Researcher: The binder covers a surface made mostly of loops on the beta subunit of a C-deglycosylation enzyme from Actinomycetes.

The target is: MLEREIIQNRGVENVVEDGEVTGFRFLVRMPNYRGAYGRLIDGIDVRVGDHHWERTIPLWTLHGAQYSLDELQASHLDVHWDLDEPAVITVPHPGGLAPGVHDFDIEIAIHAPYIPARFQPSLFHASRKVTVVA

The starting 74-residue minibinder is: GNVKYEDLTEIKREILAVIIFAERERREIGGELIEALRNGESIDSKEVQILIEQYEFLRNLYDKYAPMLKKAMQ

Predicted starting complex, target first:
């Protein structure tokens, strides 16, 4: 069941590729009052401790398929981020996160169709202390 | 300064559109919430909790934009 918070305290883990830790991943719920097609996602700015990844860097996994932001924004892609299924955010970070408590700070940017262009994108801020276990 | 009247009117219209959207959508979500409860859904159910969150989001959207309209009226 999804937590009320945008950043989920479960599912945080390092990513291993070919025997090497290449990054970490975590779960975020849709912050808007309804779901959005992937092409409306403008990205997610991620800060963990002293590290920062600009909005376009993190990868998005929706319905089990992983996308870069450029792939999500391709006009023919019909993937949807639903209210009841979290997105998995994968951040490239050689060596991943050390075990312990980390301060996560994010900003999700989404085009909301009901908001005039002058006020786009909609920005959703969240912060949470997250425990990484080995 | 040099802001034209029609530019100010356009901003007011945009803000009003958001306010109208927020009120209309909240009314529809409220109706869905009432219907779910009349059909015996628990307040703790996933469906009802989502409707409550949507309702609160739309109230907050209204609260964000309504003061902006008041200020834009000079």
């Amino acid at each position: 069941m999804l937590e009320r918070e945008i950043i989920q305290n479960r599912g945080v883990e390092n990513v291993v590729e070919d025997g090497e830790v290449t990054g970490f991943r975590f779960l975020v719920r849709m912050p808007n009052y309804r779901g959005a097609y992937g092409r409306l996602i403008d990205g997610i700015d991620v800060r963990v401790g002293d590290h920062h990844w600009e909005r376009t860097i993190p990868l998005w996994t929706l319905h089990g398929a992983q996308y870069s932001l450029d792939e999500l924004q391709a006009s023919h892609l019909d993937v949807h981020w639903d209210l009841d299924e979290p997105a998995v955010i994968t951040v490239p970070h050689p060596g991943g996160l050390a075990p312990g408590v980390h301060d996560f700070d994010i900003e999700i940017a989404i085009h909301a169709p009901y908001i005039p262009a002058r006020f786009q994108p909609s920005l959703f801020h969240a912060s949470r202390k997250v425990t990484v276990v080995a | 300064g040099n802001v034209k009247y029609e530019d100010l009117t356009e901003i007011k219209r945009e803000i009003l559109a958001v306010i109208i959207f927020a009120e209309r959508e909240r009314r529809e979500i409220g109706g869905e919430l009432i219907e779910a409860l009349r059909n015996g859904e628990s307040i703790d159910s996933k469906e009802v909790q989502i409707l409550i969150e949507q309702y609160e989001f739309l109230r907050n959207l209204y609260d964000k934009y309504a003061p902006m309209l008041k200020k834009a009226m000079q």

How do they meet?

Modeller: Two binder helices lie against the target's Tyr33 and its loop from Tyr114 to Phe119, with charged residues nearby. Every structure and outcome here is computed, with no affinity measurement behind it.

Researcher: My colleague expects weaker binding from editing the binder's Glu14 to Gln and Met68 to Leu. Do the predictions agree?

Modeller: Yes, predicted binding is far weaker, with no reliable placement of the binder. Glu14 packs on the target's Pro116 and forms a salt bridge with Arg118, which neutral Gln cannot replace. Met68 rests on the target's Phe119, so either edit could be responsible.

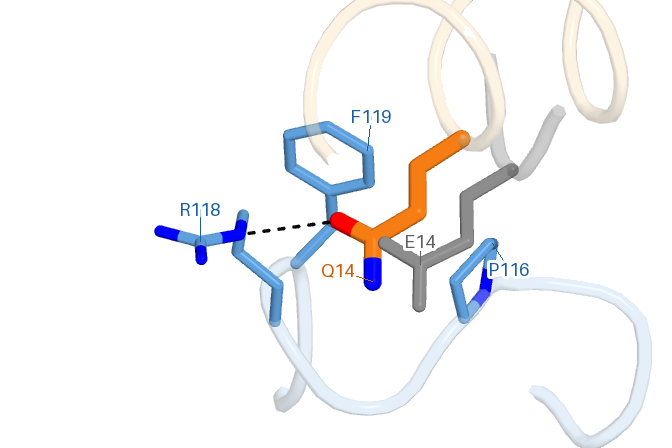
Glu14 to Gln near Pro116, Arg118 and Phe119, with the old side chain gray, the new orange and target residues blue. Throughout, dashed lines are the polar contacts of just the one model drawn; only those that persist from model to model count as bonds in the text.

Researcher: Is predicted binding preserved, improved or reduced by Glu47 to Lys and Phe57 to Tyr?

Modeller: Roughly preserved, so neither edit is kept. On the second helix, Tyr57 retains the packing against the target's Asn32, Tyr33 and Phe124, reaches Tyr114, and hydrogen-bonds to Asn32 and Tyr114. Those additions bring no evident gain. Position 47 has no lasting target contact either way.

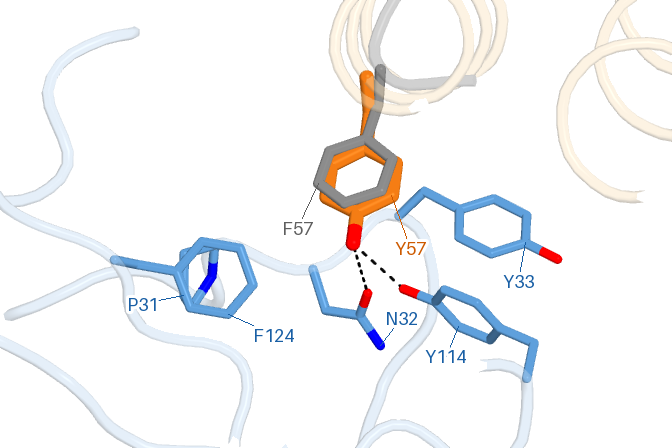
Phe57 to Tyr among the target's Asn32, Tyr33, Tyr114 and Phe124.

Researcher: Do Ile50 to Lys and Leu61 to Lys raise, lower or preserve modelled binding?

Modeller: They lower it sharply, leaving the pose uncertain. Leu61 lies against the target's Tyr114, while Ile50 grazes Leu83. Putting charges beside these largely nonpolar side chains is probably costly.

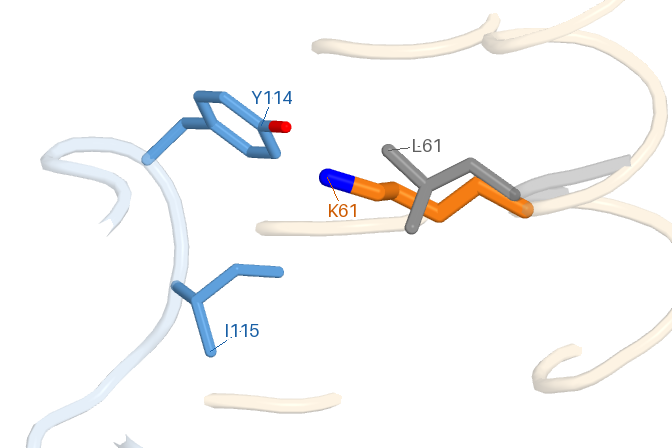
Leu61 to Lys, overlaid on the earlier pose, near the target's Tyr114 and Ile115.

Researcher: Is a variant with Arg26 to Glu and Glu53 to Asp likely to gain or lose affinity?

Modeller: It is predicted to lose affinity. The shorter Asp53 pairs with the target's Arg4 instead of Arg29, and the binder's Lys46 stops packing on Asp84. Position 26 makes no stable contact, though its charge reversal could also matter.

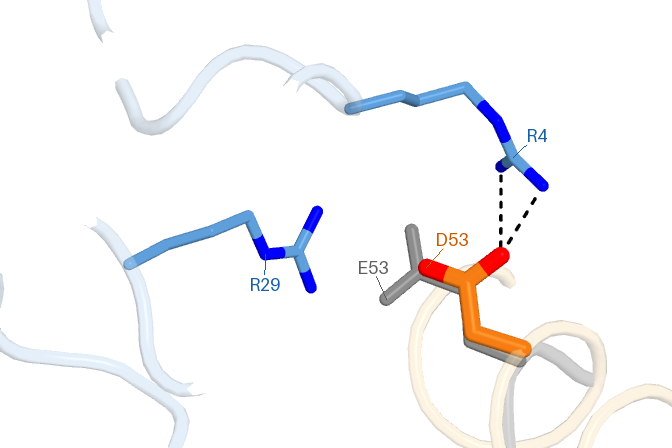
Glu53 to Asp near the target's Arg4 and Arg29.

Researcher: Do Glu10 to Gly, Glu14 to Lys, Glu25 to Tyr and Phe57 to His tighten or loosen the modelled complex?

Modeller: They loosen it greatly, and no dependable pose emerges. The edits remove the acids that pair with the target's Arg118 and Arg34, make position 57 more polar, and put helix-weakening glycine in the first helix. Their effects cannot be separated.

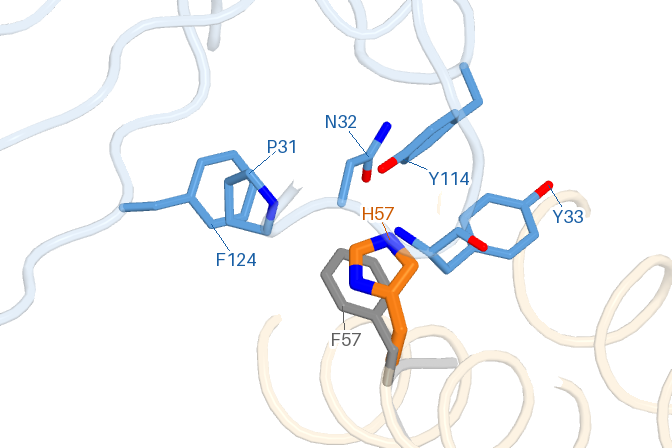
Phe57 to His, overlaid on the earlier pose, near the target's Asn32, Tyr33 and Phe124.

Researcher: With Glu10 to Asp and Glu14 to Arg, is the binder predicted to hold on as well as before?

Modeller: No, far less well, and its placement is unresolved. Glu10 only brushes the target's Arg118, so the likelier cause is Arg14 bringing a positive charge to where the salt bridge was.

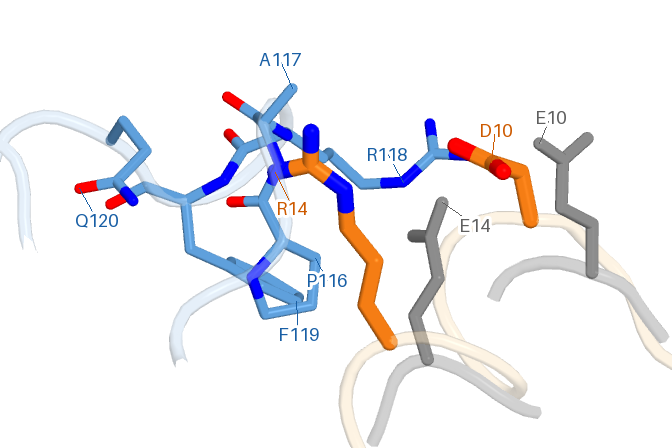
Glu14 to Arg and Glu10 to Asp, overlaid on the earlier pose, near the target's Pro116 and Arg118.

Researcher: My colleague expects weaker binding from Phe21 to Tyr, Phe57 to Tyr, Asn60 to Asp and Tyr65 to Phe. Do the predictions agree?

Modeller: No, predicted binding is stronger, and this becomes the working design. Tyr21 keeps its packing on the target's Tyr33 and Tyr114 and adds a hydrogen bond to Tyr33. Tyr57 adds packing and a hydrogen bond to Tyr114. Phe65 still covers Ile115 and Phe119, while Asp60 has no regular partner. Keeping the rings while adding polar anchors may help, but no single edit can take the credit.

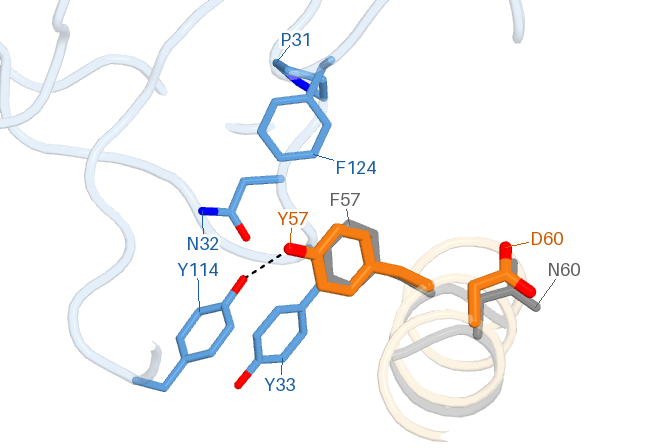
Phe57 to Tyr and Asn60 to Asp near the target's Asn32, Tyr33, Tyr114 and Phe124.

Researcher: What happens to predicted binding with Ile11 to Tyr, Tyr21 to Gln, Glu53 to Trp and Gln54 to Met?

Modeller: It is greatly reduced. Gln21 still hydrogen-bonds to the target's Tyr33 but loses the ring packing, and Met54 gives up a hydrogen bond to Tyr33's backbone. Trp53 trades the Arg29 salt bridge for packing on the target's N-terminal residues, and Tyr11 reaches Phe119. These new contacts apparently cannot offset the central losses, which include Leu61's contact with the target's Tyr114.

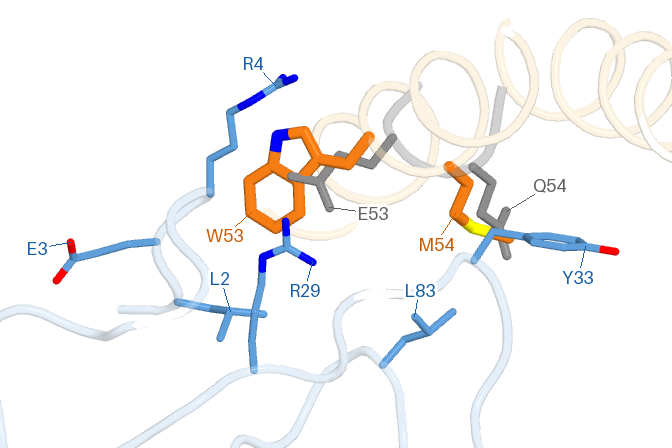
Glu53 to Trp and Gln54 to Met near the target's Leu2, Arg4, Arg29, Tyr33 and Leu83.

Researcher: Do Glu53 to Leu and Pro67 to Glu raise, lower or preserve modelled binding?

Modeller: They raise it, and both carry forward. Leu53 replaces the Arg29 salt bridge with packing on the target's Arg4 and Arg29, plausibly along their hydrocarbon stems. The binder's Ile50 gains contact with Asp84 and Gln54 with Leu83, though Phe65 leaves Ile115. Position 67 has no persistent target contact, but removing proline may steady the helix.

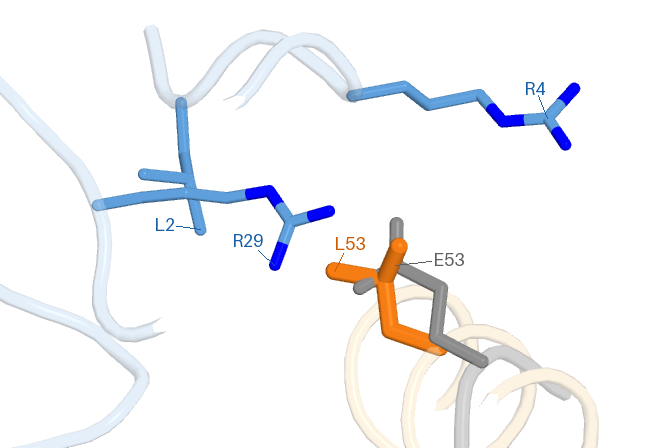
Glu53 to Leu near the target's Leu2, Arg4 and Arg29.

Researcher: Is affinity likely to rise or fall with Ile50 to Leu and Tyr57 to Phe?

Modeller: Neither; predicted affinity holds, and the working design stays. Position 50 loses the target's Leu83 and position 57 loses Tyr114, while Phe65 regains Ile115. The hydroxyl at 57 seems dispensable here.

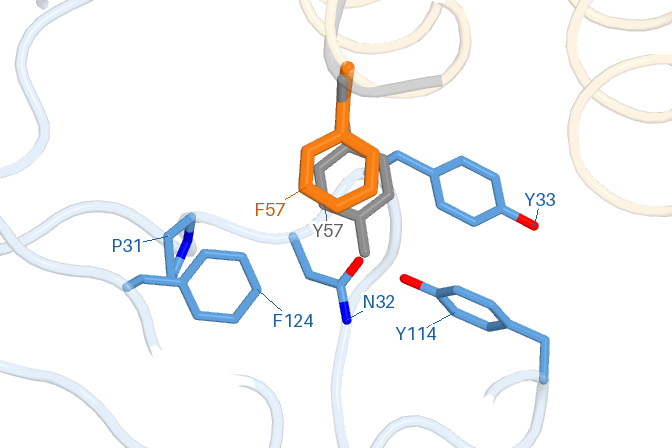
Tyr57 to Phe among the target's Asn32, Tyr33, Tyr114 and Phe124.

Researcher: Do Tyr57 to Trp and Phe65 to Leu tighten or loosen the modelled complex?

Modeller: They loosen it drastically, with no trustworthy pose. Trp may be too bulky among the target's Asn32, Tyr33, Tyr114 and Phe124, or Leu may cover Phe119 less well than a ring does.

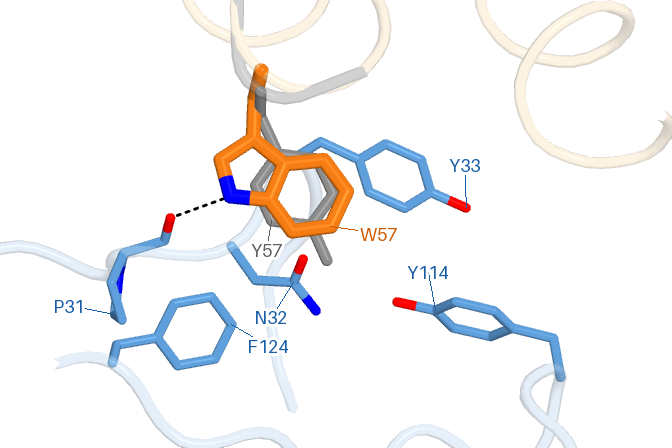
Tyr57 to Trp near the target's Asn32, Tyr33, Tyr114 and Phe124.

Researcher: With Lys12 to Gln and Glu47 to Lys, is the predicted hold as good as before?

Modeller: Yes, and even better, so both join the working design. Neither position consistently touches the target. Phe65 again meets the target's Ile115, but the contacts do not explain how these edits help.

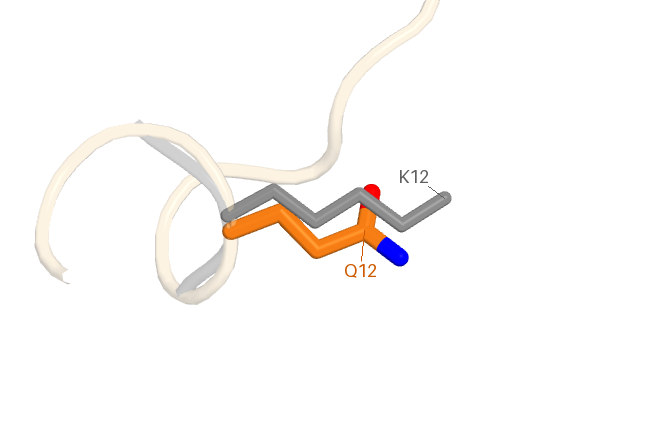
Lys12 to Gln, with no target residue close enough to draw.

Researcher: My colleague expects weaker binding from Ile11 to Glu, Tyr21 to Phe, Ala22 to Ser and Leu53 to Glu. Do the predictions agree?

Modeller: Yes, predicted binding is much weaker. Phe21 keeps its packing but loses the hydrogen bonds Tyr21 now makes to the target's Tyr33 and Arg34. Glu53 bridges to Arg4 and Arg29, yet Ile50 loses Asp84 and Leu61 loses Ile115. Glu11 still packs on Arg118, and Ser22 finds no steady partner. Extra salt bridges evidently guarantee no gain.

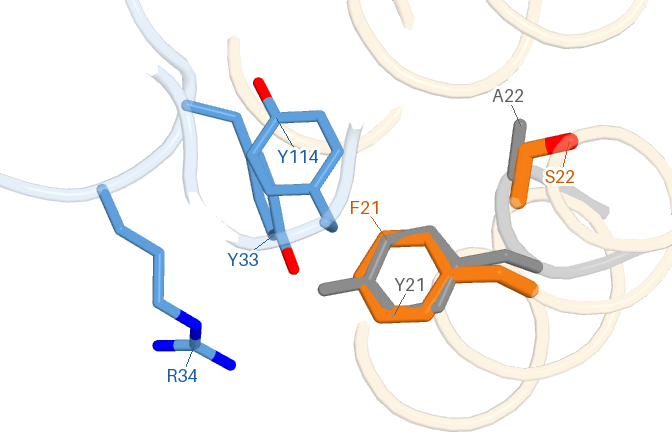
Tyr21 to Phe and Ala22 to Ser near the target's Tyr33, Arg34 and Tyr114.

Researcher: Is predicted binding preserved, improved or reduced by Tyr57 to Phe and Leu58 to Ile?

Modeller: Reduced. Phe57 gives up the target's Tyr114, while Ile58 still touches Tyr33. The binder's Tyr21 loses its bond to Arg34 and Leu61 leaves Ile115, although Glu25 gains Arg34 and Ile29 gains Tyr33. Since Phe57 is tolerated in an earlier variant, I suspect Ile58, whose branching near the backbone may shift the packing.

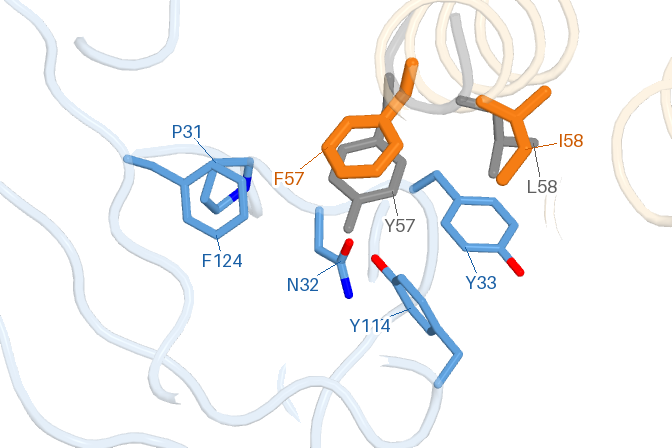
Tyr57 to Phe and Leu58 to Ile near the target's Asn32, Tyr33, Tyr114 and Phe124.

Researcher: Do Glu14 to Leu and Phe65 to Leu raise, lower or preserve modelled binding?

Modeller: They lower it steeply, and the binder has no convincing placement. Leu14 cannot pair with the target's Arg118, and Leu65 removes the ring against Ile115 and Phe119. Either loss could suffice.

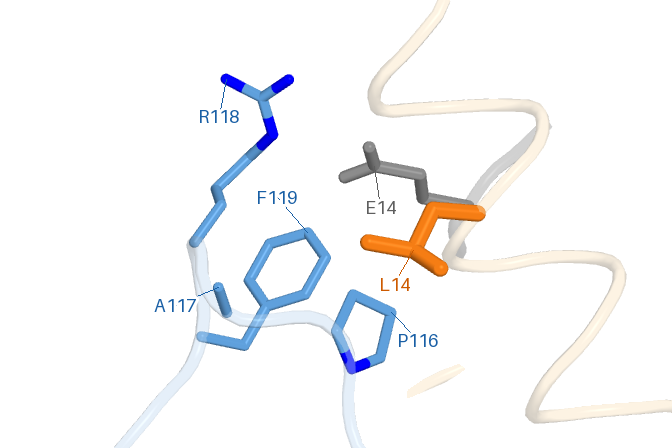
Glu14 to Leu, overlaid on the earlier pose, near the target's Pro116, Arg118 and Phe119.

Researcher: Is a variant with Tyr57 to Ile and Leu58 to Trp likely to gain or lose affinity?

Modeller: It is predicted to lose a great deal, without a settled pose. Ile57 lacks the ring that spans four target residues, and Trp58 may crowd the target's Tyr33.

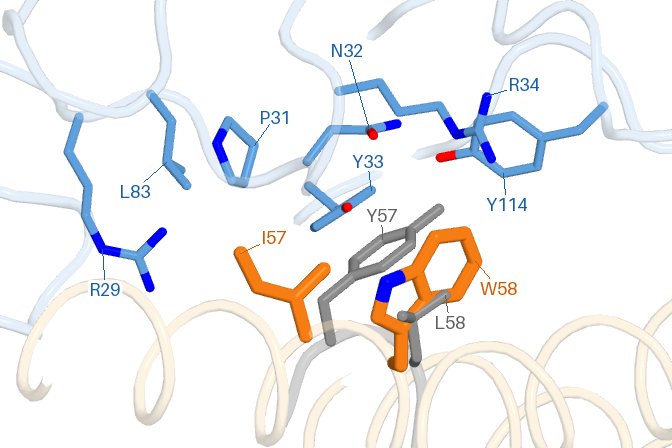
Tyr57 to Ile and Leu58 to Trp near the target's Asn32, Tyr33, Leu83 and Tyr114.

Researcher: Which design comes out best overall?

Modeller: The one carrying Gln12, Tyr21, Lys47, Leu53, Tyr57, Asp60, Phe65 and Glu67. It is predicted to bind far better than the start, with a confidently modelled interface.

Its sequence is: GNVKYEDLTEIQREILAVIIYAERERREIGGELIEALRNGESIDSKKVQILILQYEYLRDLYDKFAEMLKKAMQ

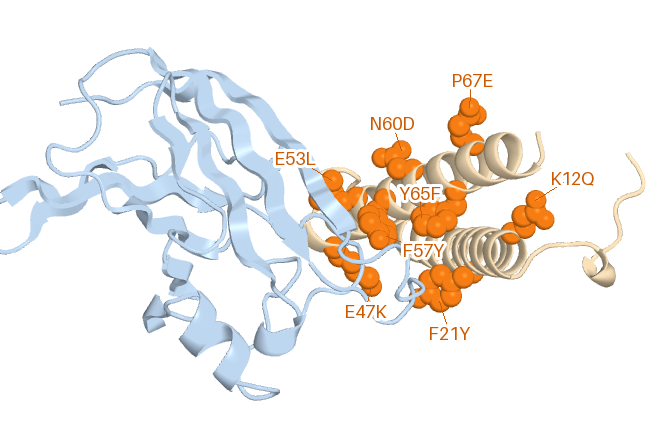
The final complex, with the target pale blue, the binder pale orange and side chains that differ from the start as orange spheres.

Researcher: What does this target want from a binder?

Modeller: The predictions favor surrounding the target's Tyr33 and Tyr114 with Tyr at binder position 21, Tyr or Phe at 57, Leu at 58 and 61, and Gln54 bonded to Tyr33's backbone. The target's Ile115, Pro116 and Phe119 suit nonpolar cover from Ile15, Val18, Phe65 and Met68. They also favor Glu14 opposite the target's Arg118, and Leu53 against Arg4 and Arg29, with Glu56 supplying a salt bridge to Arg4.

They argue against removing the acid at 14, putting charges at 50 and 61, dropping the rings at 21, 57 or 65, and placing Trp at 57 or 58. Because the edits always come in groups, each preference remains an inference.